The target is an AMP-binding enzyme C-terminal domain-containing protein from Actinomycetota.

Target sequence: MTITGRLTAVIIRGGENISIAEVEGVLERHPAVRHAVVIGYPDDRLGERVAAVVVAPSDFDLTACRQWFADQAVARFKTPEHVVRVDAIPTLAAGKPDRAALARLLSDSLG

Starting binder: MIDIKELLDIAYELLSEFAIYYREQKGDNEENLYNFLKKRFYRFIYYYLYRKYGIYPEEIDIKKYDKLYEILFKRILKL

In silico complex, binder last:
Amino acid sequence: MTITGRLTAVIIRGGENISIAEVEGVLERHPAVRHAVVIGYPDDRLGERVAAVVVAPSDFDLTACRQWFADQAVARFKTPEHVVRVDAIPTLAAGKPDRAALARLLSDSLG
Amino acid sequence: MIDIKELLDIAYELLSEFAIYYREQKGDNEENLYNFLKKRFYRFIYYYLYRKYGIYPEEIDIKKYDKLYEILFKRILKL
Repeated sequence: MTITGRLTAVIIRGGENISIAEVEGVLERHPAVRHAVVIGYPDDRLGERVAAVVVAPSDFDLTACRQWFADQAVARFKTPEHVVRVDAIPTLAAGKPDRAALARLLSDSLG
Repeated sequence: MIDIKELLDIAYELLSEFAIYYREQKGDNEENLYNFLKKRFYRFIYYYLYRKYGIYPEEIDIKKYDKLYEILFKRILKL
């Protein structure tokens, strides 16, 4: 974290910077998605890959996500490669997203 | 020392994604695609060598990878 942080946090996938805010925005434009938190997760080949934790109906999955990103003309390399659907984003007492809980949800989902 | 097979496999995957994106958004001018992908290839090389081998950018003669890029680009043109 940095107070001097630029406009966005990024995920670095194979050397490319992917804006977390851009991906979250694309997700939140989907009619069924109420909220999205985009997270990088470690990958042995690419360093990081893109995952999304979304508040959405139980049938919103990776296939739906990929189709939406294609419909929005967003490049495949920016599209989430893993989707975790939740009823609510875990939050800390101050209302901020609980990053540790999100990482655990993602880790459990990745298997 | 450097696993060239792995490097090429990953680079091909990444550049193929970029090529599809480029053609859909910018058209299919071959020279422009070539230049676009070469910049992405160099960025990948710097990242991969540092992450996998701890090789700093100033230690890399990036032009030594141009033959590998030519091979990859020819494969991508077949997509």

All structures and binding outcomes here were predicted by computation, and none was measured experimentally.

The first round, F44L/R51K, was predicted to be strongly deleterious, so the starting design remained the parent. Binder R51 had hydrogen-bonded to the backbone of target D44 and R45 and lain against G47, while binder F44 only grazed target G14. The variant could not be placed reliably. Lysine may be a poor substitute for a guanidinium that reaches two backbone groups, though neither swap was tested alone.

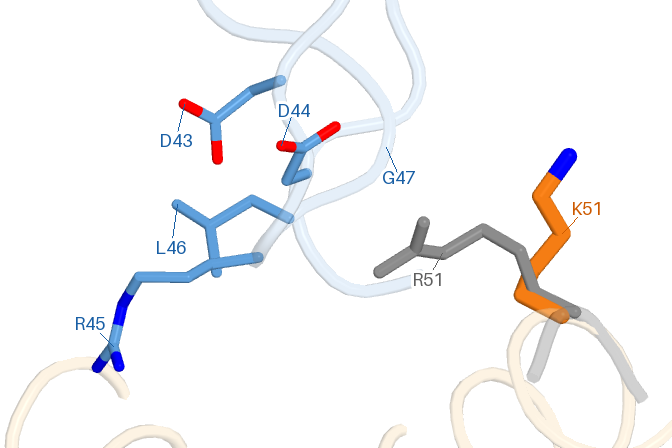
R51K beside target D44, R45 and G47, with the old side chain in gray, the new one in orange and target residues in blue. Here and below, any dashes link polar atoms that lie close in one sampled model; a bond that most other predictions lack is treated as absent in the text.

R40G/F44K/K52R came next and was computed to be highly unfavorable, with no dependable binding mode. Glycine removed the side chain that salt-bridged to target E16 and probably loosened the binder's second helix. The other swaps put a charge where F44 had brushed target G14 and altered the lysine that bonded to the target's D44 backbone.

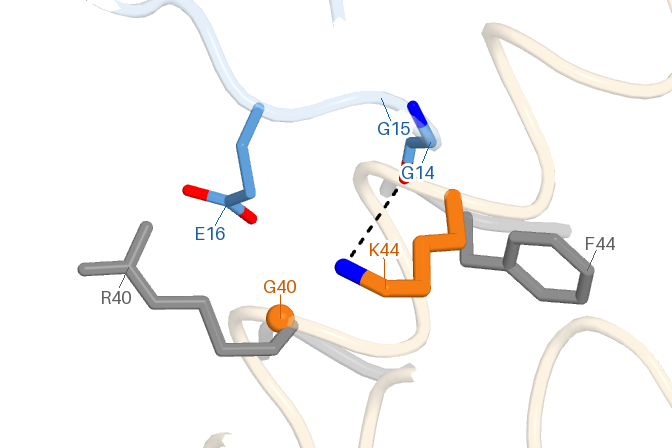
F44K and R40G near target G14, G15 and E16.

S16V/I20T/I60V was predicted to be beneficial and became the parent. None of these binder positions, two in the first helix and one in a loop, touched the target consistently before or after. Binder F44 now rested properly on target G14, which could reflect a small shift in seating, but the contacts gave no direct explanation.

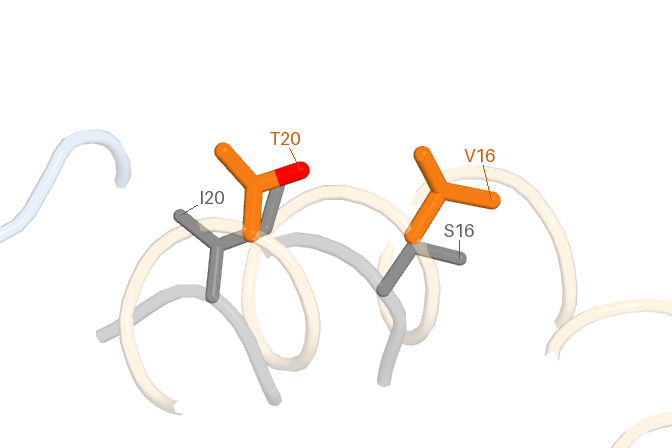
I20T and S16V, with no target residue near enough to be drawn.

In round four, E13P/E17N/R43E was predicted to be severely damaging, and no credible complex emerged. The parent's E13, E17 and R43 had formed salt bridges with target R45, R13 and E16, respectively. All three charges were removed or reversed, and a proline landed inside the first helix, so there were several plausible causes.

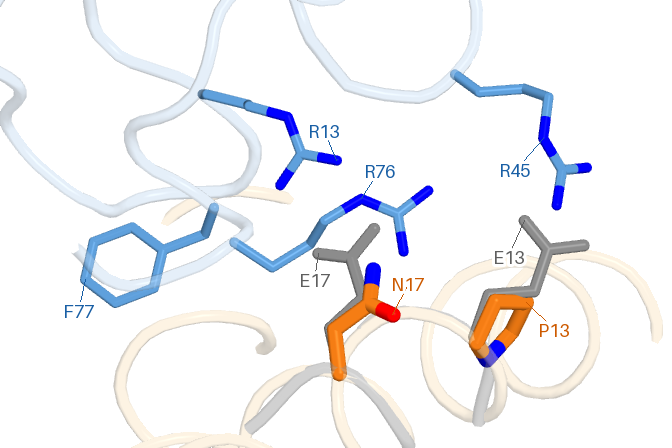
E17N and E13P, overlaid on the parent's pose, near target R13 and R45.

The single swap L14M was computed to be strongly unfavorable. Binder L14, in the first helix, had sat against target L46. Methionine kept that contact and added target G14, while binder E17 came to lie on target F77. The contacts did not account for the loss, although a branched, less flexible leucine may simply fit better here.

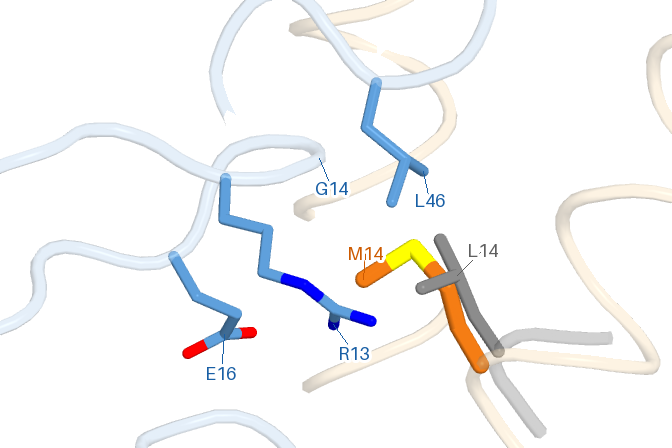
L14M beside target G14 and L46.

For R40Y/Y47H the prediction was deleterious, and the parent stayed. Tyrosine at binder position 40 still touched target E16 but could not form a salt bridge. Binder Y47 had covered target I12, G14 and G15 and hydrogen-bonded to the L46 backbone. The shorter histidine kept both glycines but lost I12, and its hydrogen bond went to the G15 backbone instead.

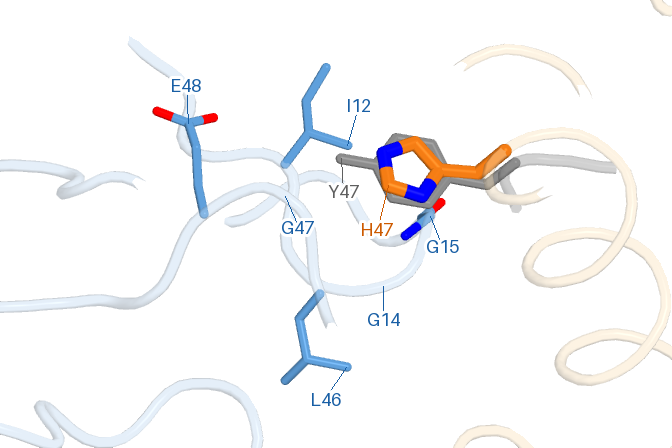
Y47H among target I12, G14, G15 and L46.

Round seven, Y21D, was predicted to be highly advantageous and was carried forward. The tyrosine, in the binder's first helix, had leaned only on target A75. Aspartate kept that contact and engaged target R76 through packing, a backbone hydrogen bond and a salt bridge. Its neighbors joined in: binder T20 settled against R76, E24 made a second salt bridge to it, and E17 touched target F77. A short carboxylate seemed well suited to meeting both the backbone and the charge of this arginine.

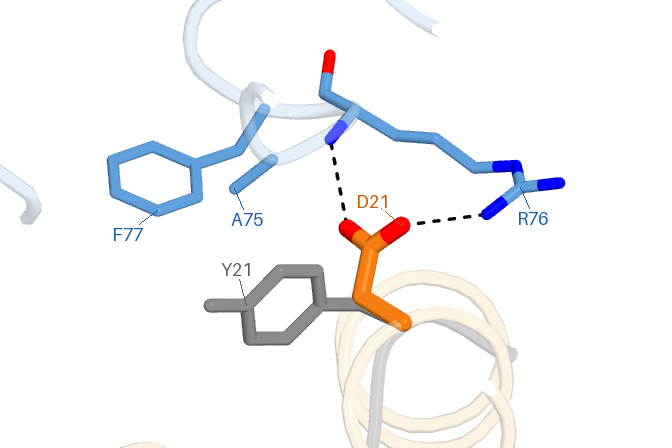
Y21D beside target A75, R76 and F77.

E24P was computed to be unfavorable against this new parent. Binder E24 had been paired with target R76, whereas proline made no lasting contact. The lost salt bridge and proline's poor fit in a helix could both have contributed.

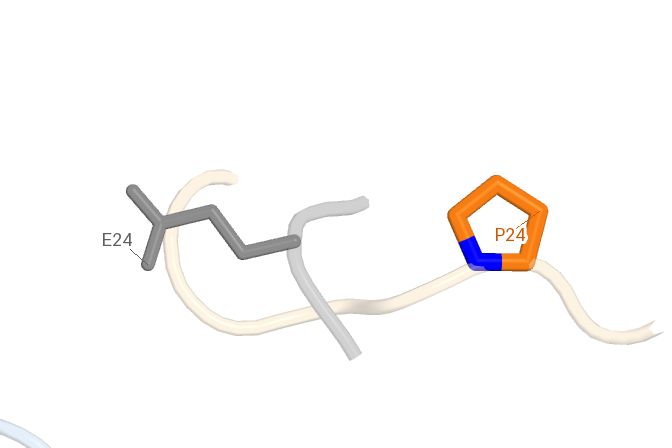
E24P, with the parent binder overlaid on the variant's pose and no target residue near enough to be drawn.

Next, F18H/R43I was predicted to be beneficial, and it replaced the parent. Binder H18 lay against target E16 and F77 as the phenylalanine had, and added a hydrogen bond to E16. Binder position 43 traded its salt bridge with E16 for isoleucine packing on target G15, and binder E17 drew away from target R76 and F77. Histidine may have replaced arginine as a polar partner for E16, but the credit could not be divided between the swaps.

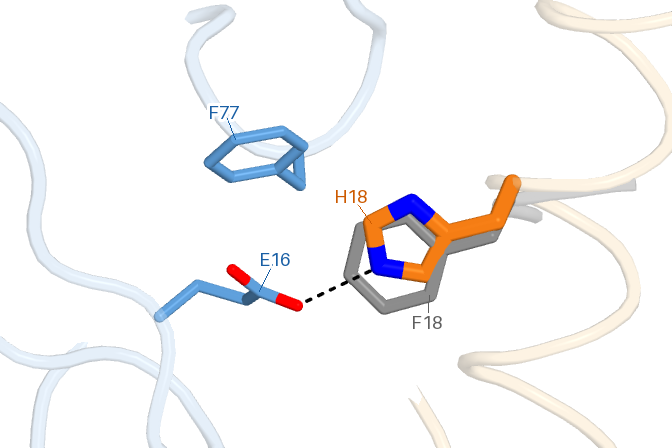
F18H beside target E16 and F77.

The reversion D21Y was predicted to be strongly damaging. Tyrosine rested on target V74 and A75 and made none of the aspartate's interactions with R76. Binder T20 and E24 lost R76 too, suggesting that D21 organized the whole cluster.

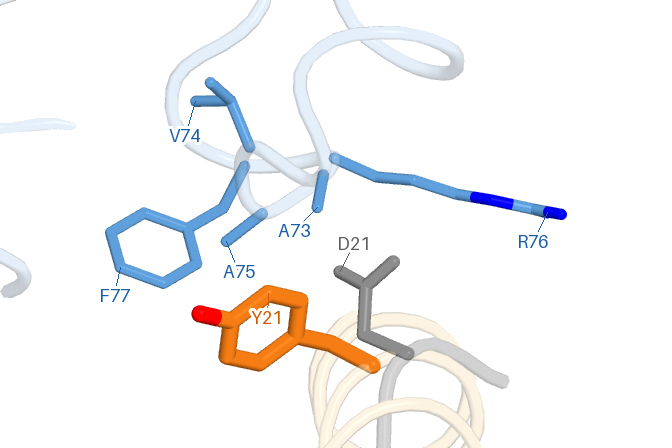
D21Y near target V74, A75 and R76.

In round eleven, E13L/F44S was computed to be unfavorable. Leucine gave up the salt bridge to target R45 and only skimmed target R13, and serine hardly reached target G14, which the phenylalanine had covered. Binder L14 picked up G14, but binder Y47 lost its hydrogen bond to the target's L46 backbone.

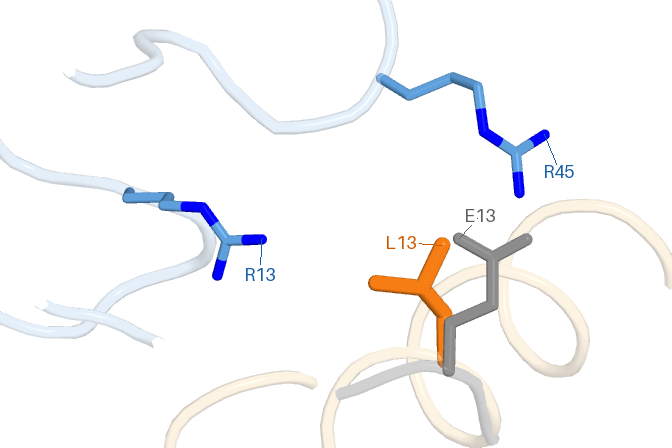
E13L near target R13 and R45.

E13R/E17K/R40K was predicted to be severely deleterious and left the binder's position uncertain. Two binder glutamates that had paired with target R45 and R13 became positive, and presumably repelled those arginines. Lysine at position 40 preserved the charge facing target E16, but its own effect could not be separated.

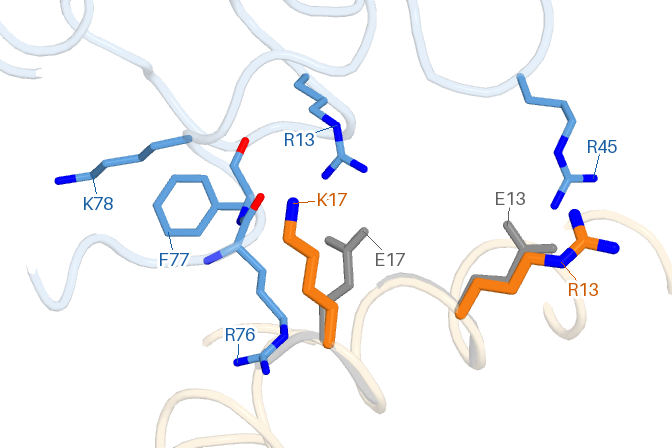
E17K and E13R, overlaid on the parent's pose, near target R13 and R45.

The prediction for E17Q was also strongly damaging. Glutamine, nearly the same shape as glutamate, still hydrogen-bonded to target R13, but the salt bridge was gone. This argued that the negative charge itself mattered at binder position 17.

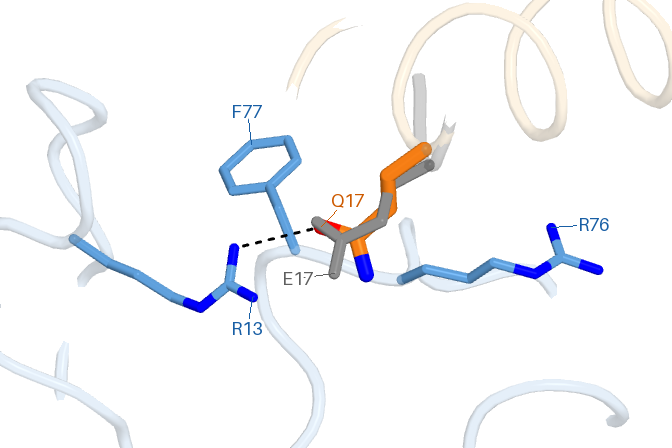
E17Q near target R13, R76 and F77.

D21Q was computed to be highly unfavorable. Glutamine retained the packing on target A75 and R76 and even the backbone hydrogen bond, but lacked the salt bridge, and binder F44 came off target G14. Charge again looked important, although the extra length may also have cost something.

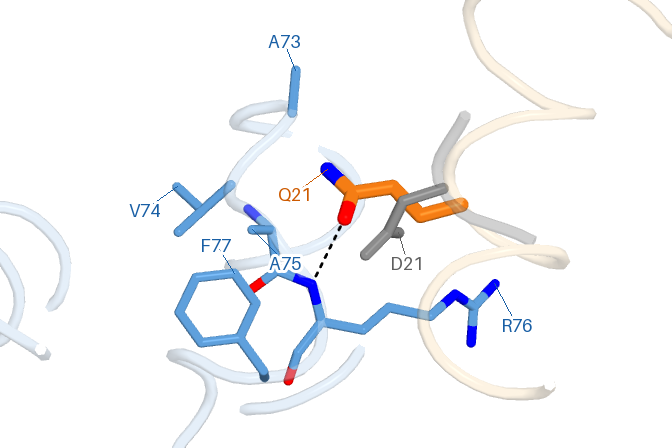
D21Q beside target A75 and R76.

Round fifteen, E17R/E24D/I43V, was predicted to be strongly deleterious, with no trustworthy placement. It shortened the binder side chains that met target R76 and G15, and set an arginine opposite target R13. That reversal was the likeliest culprit, since merely neutralizing E17 had been costly.

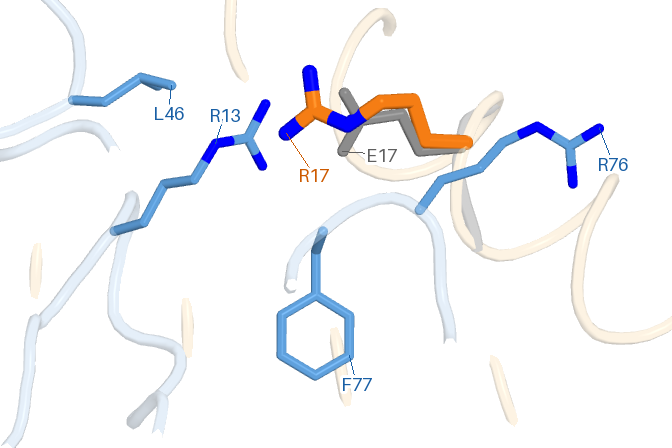
E17R, overlaid on the parent's pose, near target R13, R76 and F77.

L14D was predicted to be severely damaging, and the binder no longer docked convincingly. Leucine had supplied a nonpolar partner for target L46, where a carboxylate would probably be costly to bury. Since methionine had also fared badly, shape seemed to count alongside hydrophobicity.

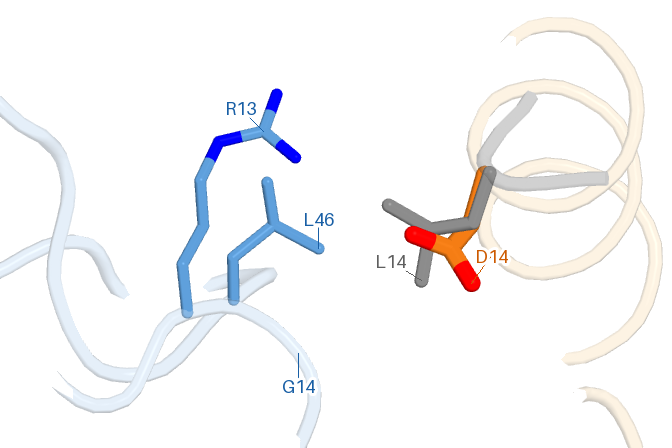
L14D near target R13, G14 and L46.

L14T/D21V was computed to be highly unfavorable and gave no reliable complex. Threonine offered target L46 less nonpolar surface, and valine had no side-chain group to bond with target R76. Both binder positions had already proved sensitive to single swaps.

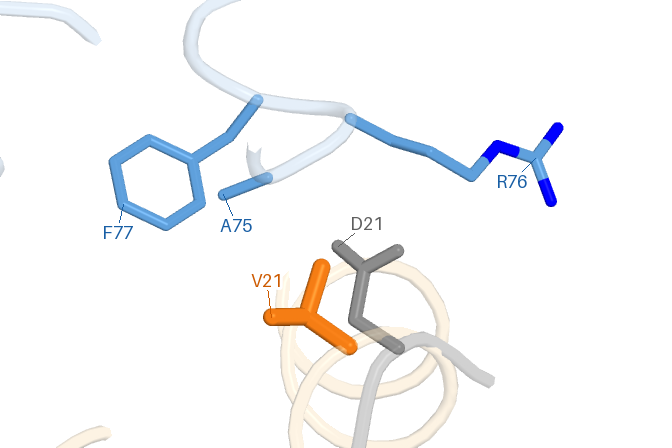
D21V near target A75, R76 and F77.

With D9A/E13R/R40M the predicted effect was strongly deleterious, and the binding mode was again unresolved. Binder D9 had made only glancing contact with target R45. The more probable causes were the arginine now facing R45 and the loss of binder R40's salt bridge to target E16.

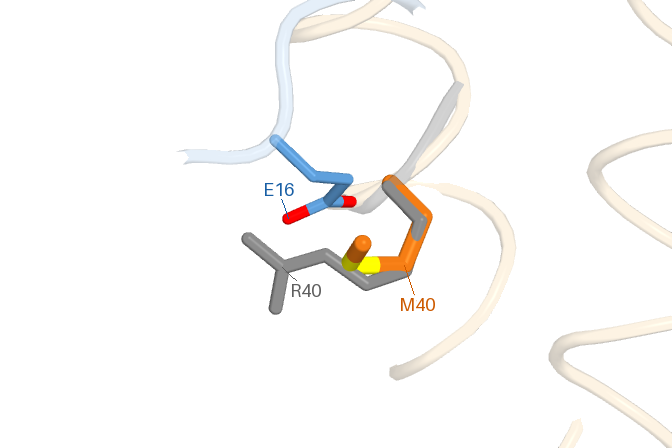
R40M, overlaid on the parent's pose, near target E16.

The best design overall was therefore the parent from round nine, carrying S16V/F18H/I20T/Y21D/R43I/I60V. Its interface was modelled with confidence, and it was predicted to bind far better than the starting design.

Final binder: MIDIKELLDIAYELLVEHATDYREQKGDNEENLYNFLKKRFYIFIYYYLYRKYGIYPEEVDIKKYDKLYEILFKRILKL

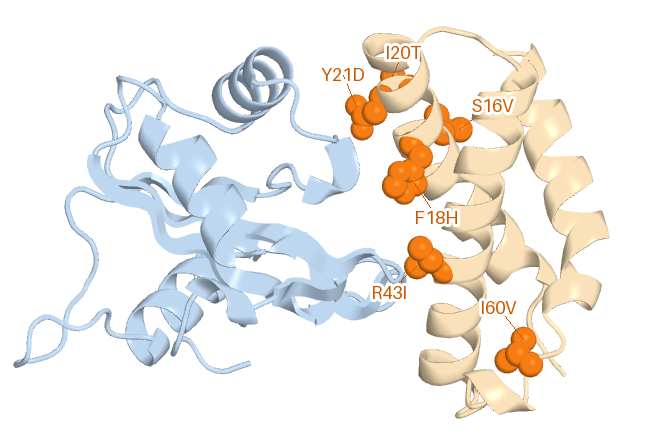
The final complex, with the target in pale blue, the binder in pale orange and the side chains that differ from the start as orange spheres.

For this target, the predictions favored an acidic face on the binder's first helix: E13 opposite target R45, E17 opposite R13, and D21 and E24 around R76. The clearest evidence was for D21 and E17, where even glutamine was a large step down. Between these charges, they favored leucine at binder position 14 against target L46, and H18, introduced together with I43, against target E16 and F77.

On the second helix, the favored design kept R40 paired with target E16, covered the target's G14 and G15 with I43, F44 and Y47, and bonded to the backbone of the target's D44 to L46 stretch through Y47, R51 and K52. Those preferences were less certain, because these positions were only ever changed in combination. The predictions argued against neutral or positive replacements for the acids facing the target's arginines, prolines within the first helix, and smaller residues in place of the aromatics over the target's glycines.